Shaping a minibinder against a VapC family toxin

An arginine stands out on the target, a type II toxin-antitoxin system VapC family toxin from an unclassified Nitrosomonas. It pairs with acidic side chains of the starting 63-residue minibinder, whose third helix lies across a neighbouring patch of alanines and leucines. All structures and binding outcomes here are computed rather than measured.

Target sequence: MNITADTNVLVRACVQDDAQQAQLAADMLRKARRIAVSSTTLCEFVWVLKRAYQYTDADIAKAIRLLIHSKNVVCDMPAIELGLAVFEQGGDFADGIIAFSGVSLGAAEFVSFDKRAVNTLKAQRKKARLLGQK

Starting binder: MSLDERMEKAIEEFKKFIDEGDDTEEAWKEFVRLASSLRPYLSPKIRSRFGILVLFYILKFPD

Predicted structure:
């Protein structure tokens, strides 16, 4: 059976703070032949683990790498790799996803008011522009 | 030694099993069960490390 895992399924399986839901999530992930994990699901997963559960950035990056390197998980590897690169430089995982998605849609440049977002993308050799600075 | 410190040490010791390829499904089940019983008493930092190992176990041993 092929499924899409939403954020809460991944969170319950990982965090184990609700025994019944954790077991149901784990059973589904183990039973599925293919698990689609979208980039937007991963953005939310990162945010929830960091803000709601105080996971360290290092452990969050490990969780993402475990997911995307699993044989039965299907995801947008190039987008997630840029998200991870930004995240490991102290940026926001979602900014890497946003920038990659923009390039896939034909954008030449990422634009933002957030200096950290621009700087972490430039460090990954991506074209980025900070607004409000002339 | 605090419960956090004991769990952290147990995690590092189990990682050696993983590195050496000795981490059978039975070994994983036992480690996850014991660690889960301690989860409510652990700090968020140690809980995050435990959660990563549980995710690894689930993904390593599909049905």
């Amino acid at each position: 059976m092929n499924i899409t895992a939403d954020t809460n399924v991944l969170v319950r399986a990982c965090v184990q703070d609700d025994a019944q839901q954790a077991q149901l999530a784990a059973d589904m992930l183990r039973k599925a032949r293919r698990i689609a994990v979208s980039s937007t699901t991963l953005c939310e997963f990162v945010w929830v683990l960091k803000r709601a559960y105080q996971y360290t950035d290092a452990d969050i990056a490990k969780a993402i790498r475990l997911l995307i390197h699993s044989k039965n998980v299907v995801c947008d590897m190039p987008a997630i790799e840029l998200g991870l690169a930004v995240f490991e430089q102290g940026g926001d995982f979602a900014d890497g996803i946003i920038a990659f998605s923009g390039v896939s849609l034909g954008a030449a440049e990422f634009v933002s008011f957030d200096k950290r977002a621009v700087n972490t993308l430039k460090a990954q050799r991506k074209k980025a522009r900070l607004l409000g600075q002339k | 030694m605090s419960l956090d410190e004991r769990m952290e040490k147990a995690i590092e010791e189990f990682k050696k099993f993983i590195d050496e390829g000795d981490d059978t499904e039975e070994a994983w089940k036992e480690f996850v069960r014991l660690a889960s019983s301690l989860r409510p008493y652990l700090s968020p930092k140690i809980r995050s490390r435990f959660g990563i190992l549980v995710l690894f176990y689930i993904l390593k041993f599909p049905d």

The first candidate makes the replacement L3P in binder helix 1, where leucine has no lasting contact with the target. Following L3P, predicted binding is enhanced, and this becomes the running best. Proline makes no lasting contact either, so the contacts do not explain the gain.

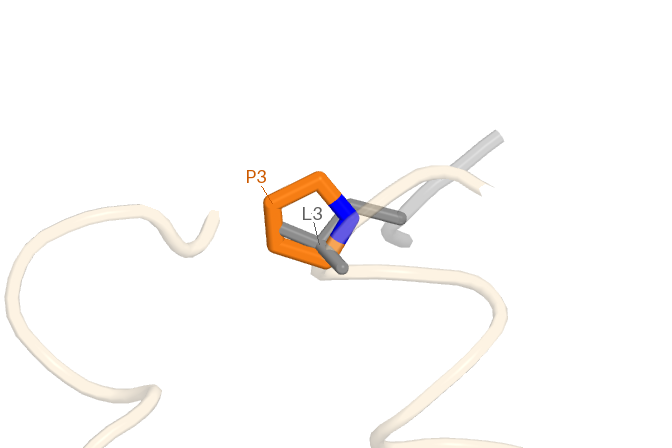
L3P, with the old side chain gray and the new one orange; target residues, blue in close-ups, are too distant to appear. Each close-up shows one of several predicted models, with close polar atoms joined by dashes; the text counts only contacts that most of the models share.

Next is R39Y in helix 2, where arginine hydrogen-bonds to the backbone of target V15 and Q16. With this replacement, engagement will likely be enhanced, and it is carried forward. Tyrosine rests against target Q16 and D17 without those bonds, suggesting that a flat ring suits this loop.

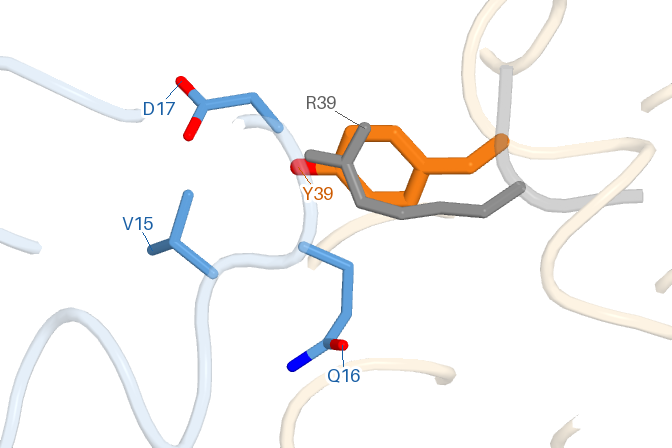
R39Y beside target V15, Q16 and D17.

Y39E, L55N and D63E alter the tyrosine at the target's Q16 loop, a helix 3 leucine against target C14, A63 and L67, and the terminal aspartate beside target R30 and K31. The prediction is that they greatly weaken binding, so the running best stands. The binder can no longer be placed reliably. Burying a polar asparagine may be costly, though no replacement is isolated.

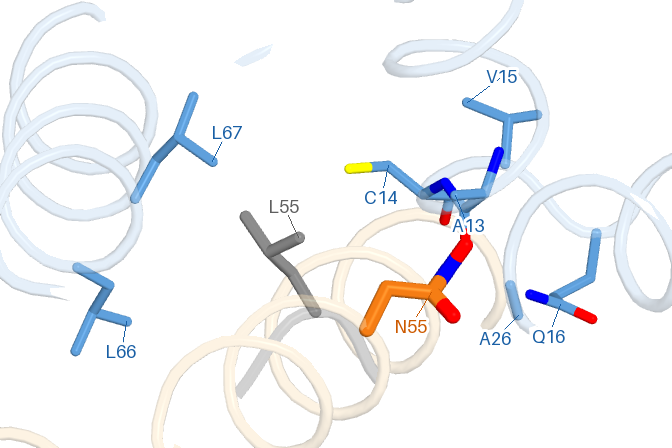
L55N among target A13, C14, L66 and L67.

Y39R comes with S48V, F56K and Y57L in helix 3. Beforehand, binder Y39 meets target Q16 and D17, binder S48 hydrogen-bonds to target D59, and the two helix 3 rings contact target L66 and graze target R30, respectively. The variant is dropped: it is predicted to bind far worse. Arginine regains its backbone bonds, but the binder shifts and its I52 leaves target Y55 and A63, which may account for the loss.

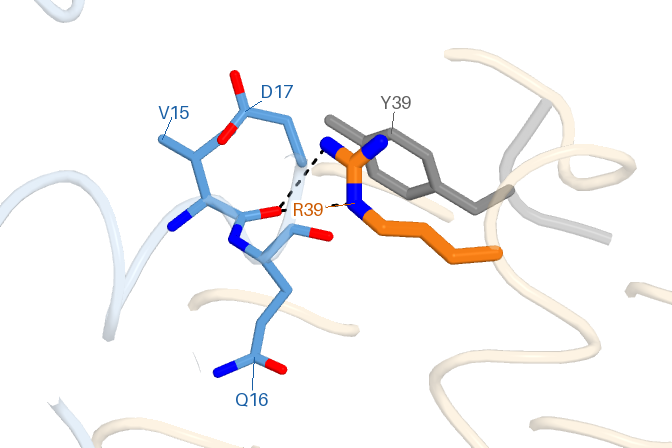
Y39R beside target V15, Q16 and D17.

F61W enlarges a residue in the binder's tail that only brushes target R30. This is expected to leave the binder less able to bind, and is set aside. Tryptophan makes a backbone hydrogen bond to that arginine, so the contacts offer no clear reason.

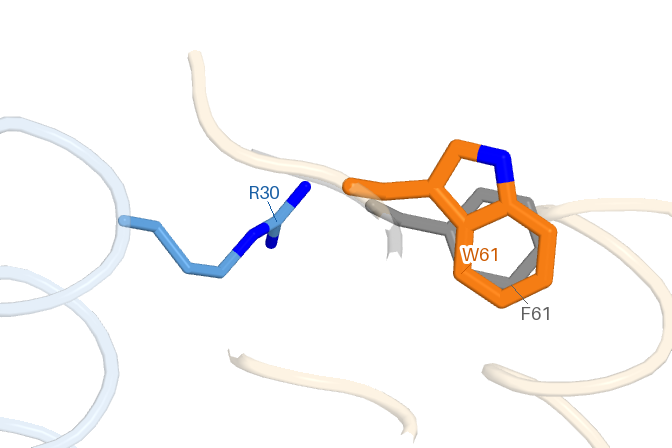
F61W near target R30.

Y39L, L55V and D63N revisit the positions facing the target's Q16 loop, hydrophobic patch and R30. Following these replacements, predicted binding is sharply reduced, and none is kept. No dependable binding arrangement emerges. Valine may be too short for the patch, but the lost ring and charge could also matter.

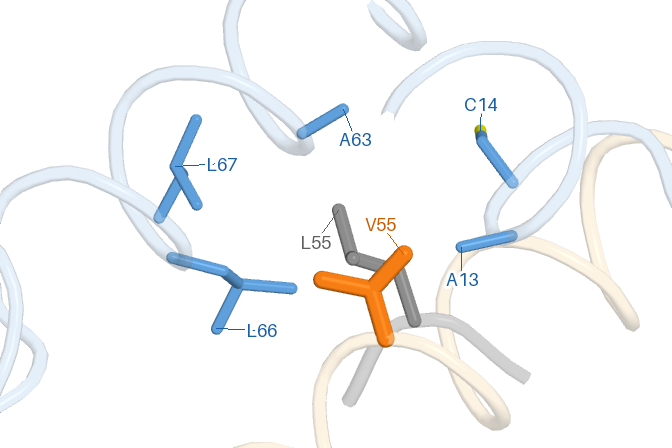
L55V among target A13, C14, A63, L66 and L67.

F56K now appears alone, replacing the ring against target L66. If the binder takes it on, engagement will likely be enhanced, so it joins the running best. Lysine keeps the contact, plausibly through its hydrocarbon stem while its charge stays in water.

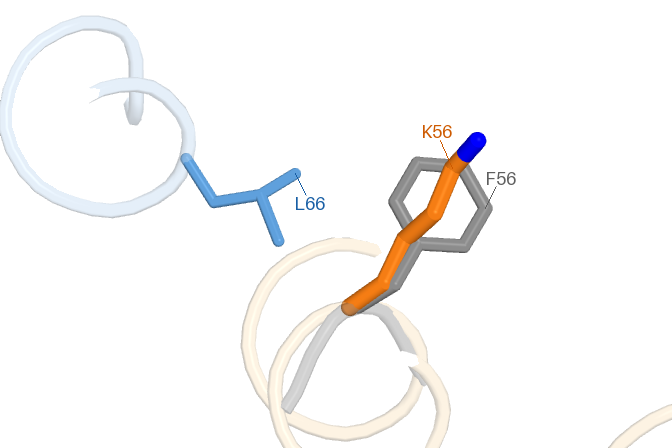
F56K beside target L66.

S36K lengthens a helix 2 serine that has no persistent target contact. The expectation is that it weakens binding, so serine stays. Lysine only skims target Q16 and Q23, while binder R49 loses a backbone hydrogen bond to target D59. It may disturb the fit while adding little.

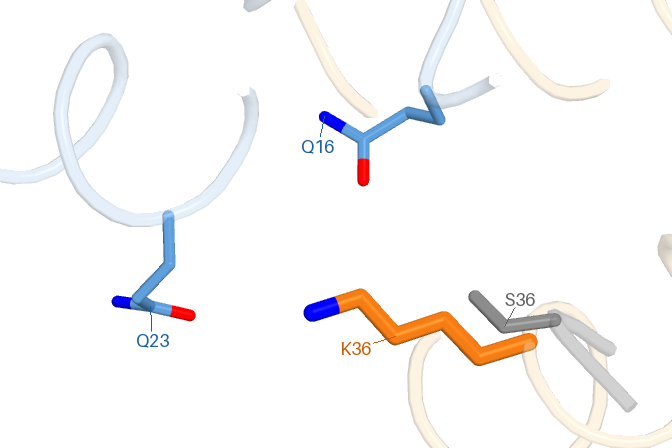
S36K near target Q16 and Q23.

W28Y, I52L and L55W come together. Binder W28, in helix 2, has no regular partner; binder I52 meets target Y55, D59 and A63; and binder L55 meets target C14, A63, L66 and L67. The variant is a keeper, predicted to bind better. The new W55 additionally reaches target L10, A13 and F45 and hydrogen-bonds to the backbone of target A63. Binder L52 keeps the same partners, and Y28 makes only glancing contact. Fuller occupation of the hydrophobic pocket is a plausible reason, though the gain belongs to the set.

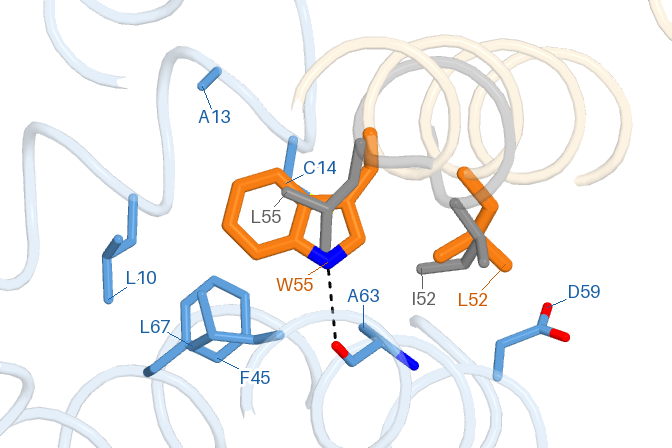
L55W and I52L with target L10, A13, C14, F45, D59, A63 and L67.

Y39R, by itself, removes the ring lying against target Q16 and D17. The modelled variant is less able to bind, so tyrosine remains. Arginine hydrogen-bonds to target Q16 and touches A19 but leaves D17. As in the opposite exchange, the ring appears more valuable than the hydrogen bonding.

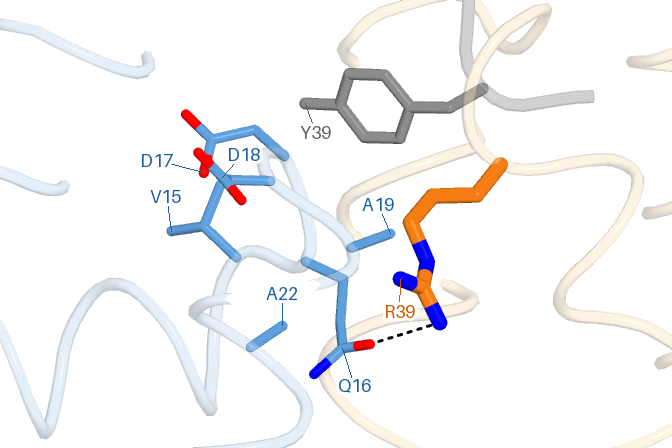
Y39R beside target V15, Q16, D17 and A19.

L52T shortens the helix 3 leucine spanning target Y55, D59 and A63. Following L52T, computed binding is greatly reduced, and leucine is retained. Threonine touches only target K62. Since isoleucine and leucine both cover the original surface, threonine is probably too small and polar.

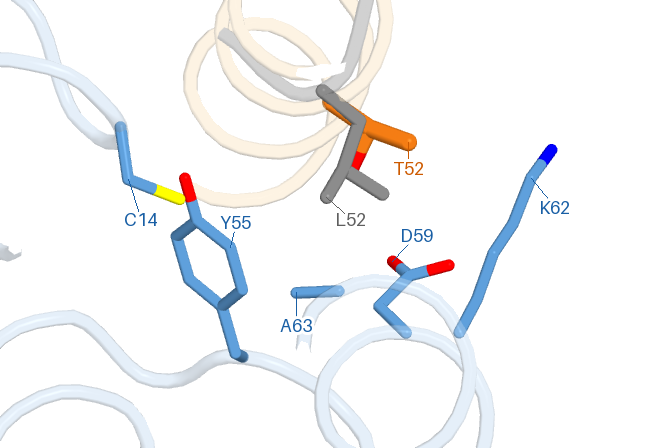
L52T with target Y55, D59, K62 and A63.

The next candidate combines R47Y, F50W, L59H and F61L. In order, the old residues graze target Y55, touch Q16, lie against L66, L67 and S70, and bond through the backbone to R30. With this set, engagement will likely be severely impaired, and it is discarded. Binder Y47 gains a hydrogen bond to the backbone of target Y53, but binder H59 lacks the target L66 contact, and binder E25 loses its salt bridge to target R30. These losses may outweigh the additions.

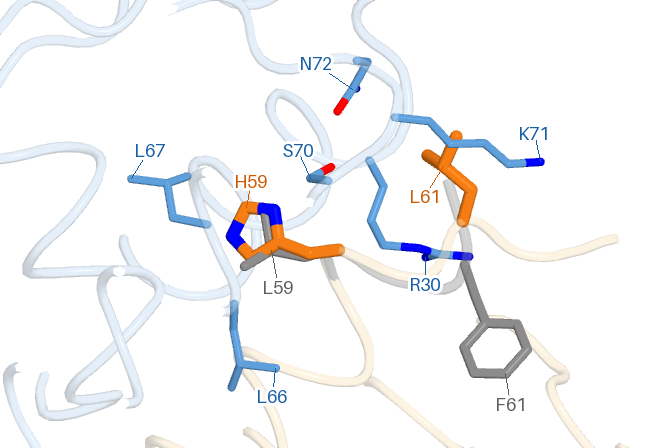
L59H and F61L with target R30, L66, L67, S70 and K71.

Y39I, F50Y, K56L and F61M change two rings at the target's Q16 loop, the lysine on target L66 and the tail residue bonded to target R30. The prediction is much weaker binding, so the running best is unchanged. Most partners persist, but binder I39 misses target D17, and binder Y57 lets go of target R30. Losing the ring at position 39 may contribute.

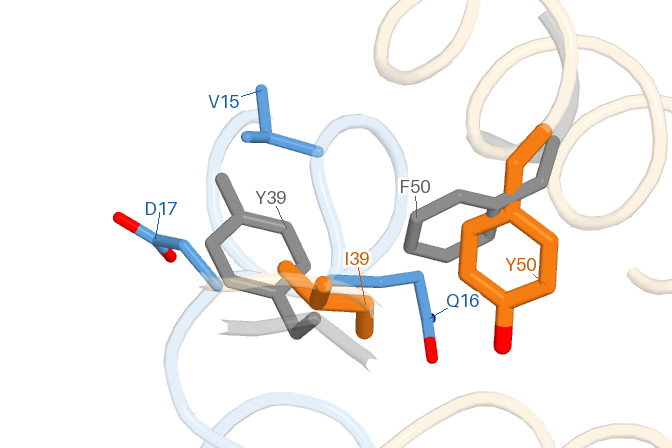
Y39I and F50Y beside target V15, Q16 and D17.

S36Y and Y41R in helix 2 accompany P44H and S48V in helix 3. Of the old residues, only S48 has a firm contact, with target Y55, while binder S36 grazes target A19. This variant is kept, with better predicted binding. Binder Y36 hydrogen-bonds to the backbone and side chain of target Q16, binder H44 bonds to the backbone of target Q54, and binder V48 covers target Y55 and D59. The new arginine finds no lasting partner. Added hydrogen bonds at the site's edges may explain the joint gain.

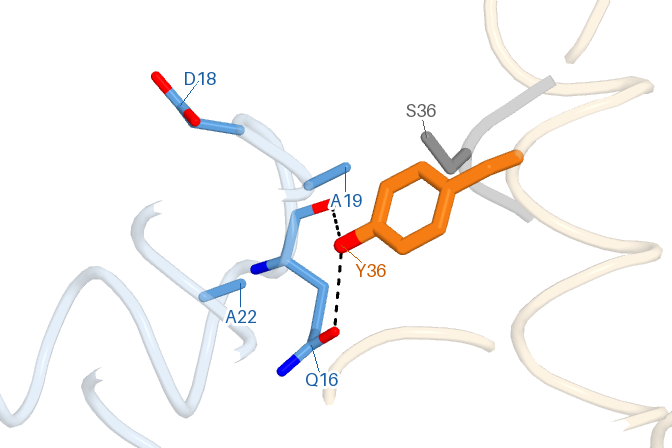
S36Y with target Q16, D18, A19 and A22.

E25F, L59A, F61I and D63V remove both acids paired with target R30, the tail ring beside it, and the leucine on target L66 and L67. The variant is expected to be far less able to bind and is rejected. Both salt bridges vanish, as do the tail's backbone bonds to target R30, and alanine reaches neither leucine. Lost charge pairing and lost packing could each contribute.

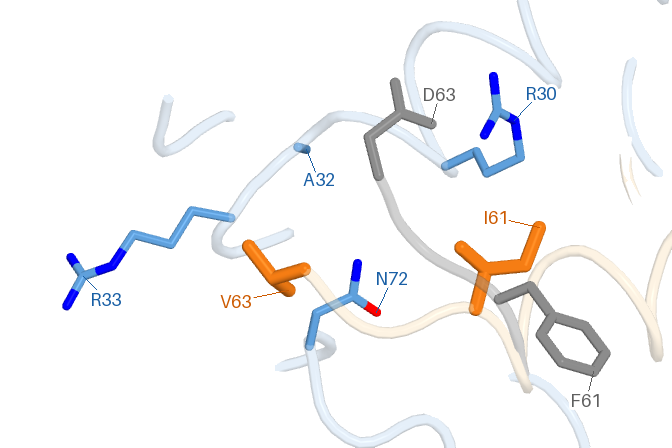
D63V and F61I near target R30, A32, R33 and N72, with the old binder laid onto the new pose.

R47V, F50W and K56R alter helix 3 residues that respectively brush target V15, touch Q16 and touch L66. Following these replacements, modelled binding falls steeply, and none is adopted. Valine has no regular contact, the other two keep their partners, and binder D63 loses its salt bridge to target R30. These modest changes do not readily explain so large a fall.

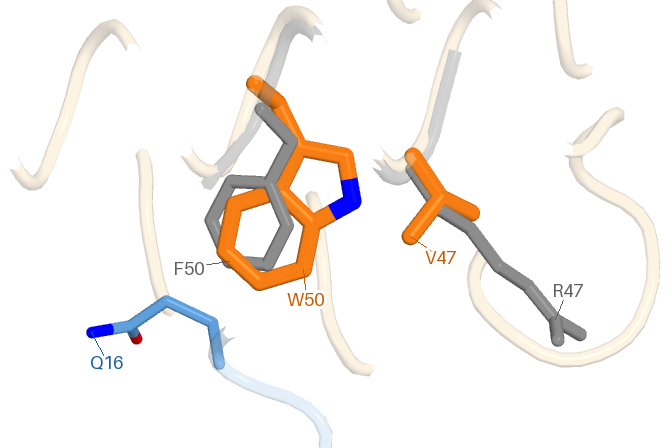
F50W and R47V near target Q16.

Y39R, W55F, Y57L and D63Q replace the tyrosine on target D17, the pocket tryptophan, and two residues against target R30. If the binder takes them on, engagement will likely be impaired, so they are left out. Phenylalanine stays in the pocket but loses target L10 and the bond to A63, while glutamine cannot form the salt bridge. Either may matter, despite a new bond from binder R39 to the backbone of target Q16.

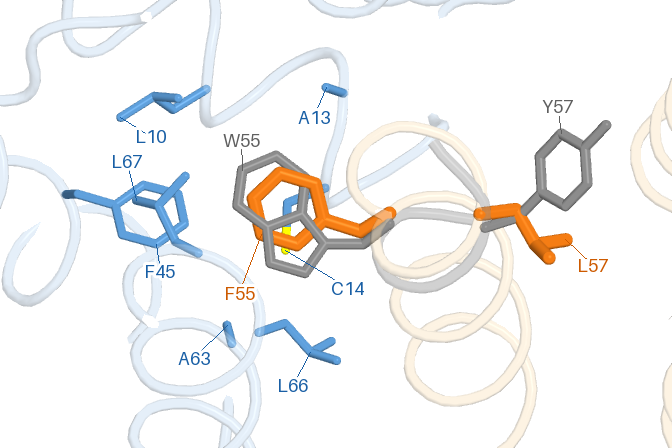
W55F and Y57L with target L10, A13, C14, F45, A63, L66 and L67.

The best design overall carries L3P, W28Y, S36Y, R39Y, Y41R, P44H, S48V, I52L, L55W and F56K. It is predicted to bind far better than the start, with a confidently modelled interface.

Final binder: MSPDERMEKAIEEFKKFIDEGDDTEEAYKEFVRLAYSLYPRLSHKIRVRFGLLVWKYILKFPD

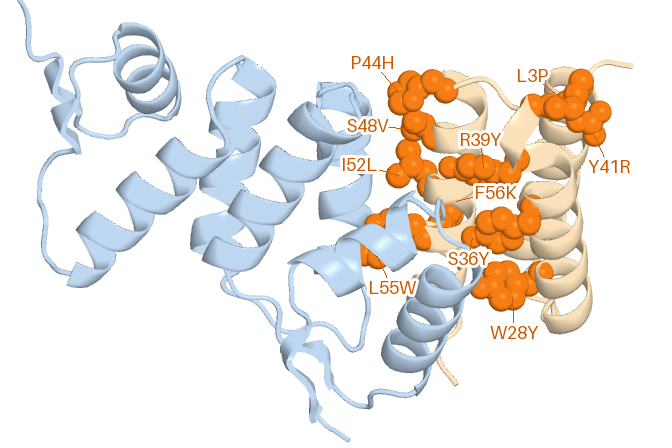
The final complex, with the target pale blue, the binder pale orange and side chains that differ from the start as orange spheres.

The predictions favor a hydrophobic face on binder helix 3: tryptophan at 55 reaching target L10 and F45, flanked by leucines at 52 and 59, with lysine preferred to phenylalanine at 56. At the target's Q16 loop they favor tyrosine over arginine at binder position 39. Binder Y36, H44 and V48 extend the interface, although their support, like that for W55, comes from combined replacements. Around target R30, the favored design keeps acids at binder positions 25 and 63. The predictions argue against threonine at 52, lysine at 36 and tryptophan at 61, and against combinations that shrink position 55, replace the leucine at 59 or remove those acids.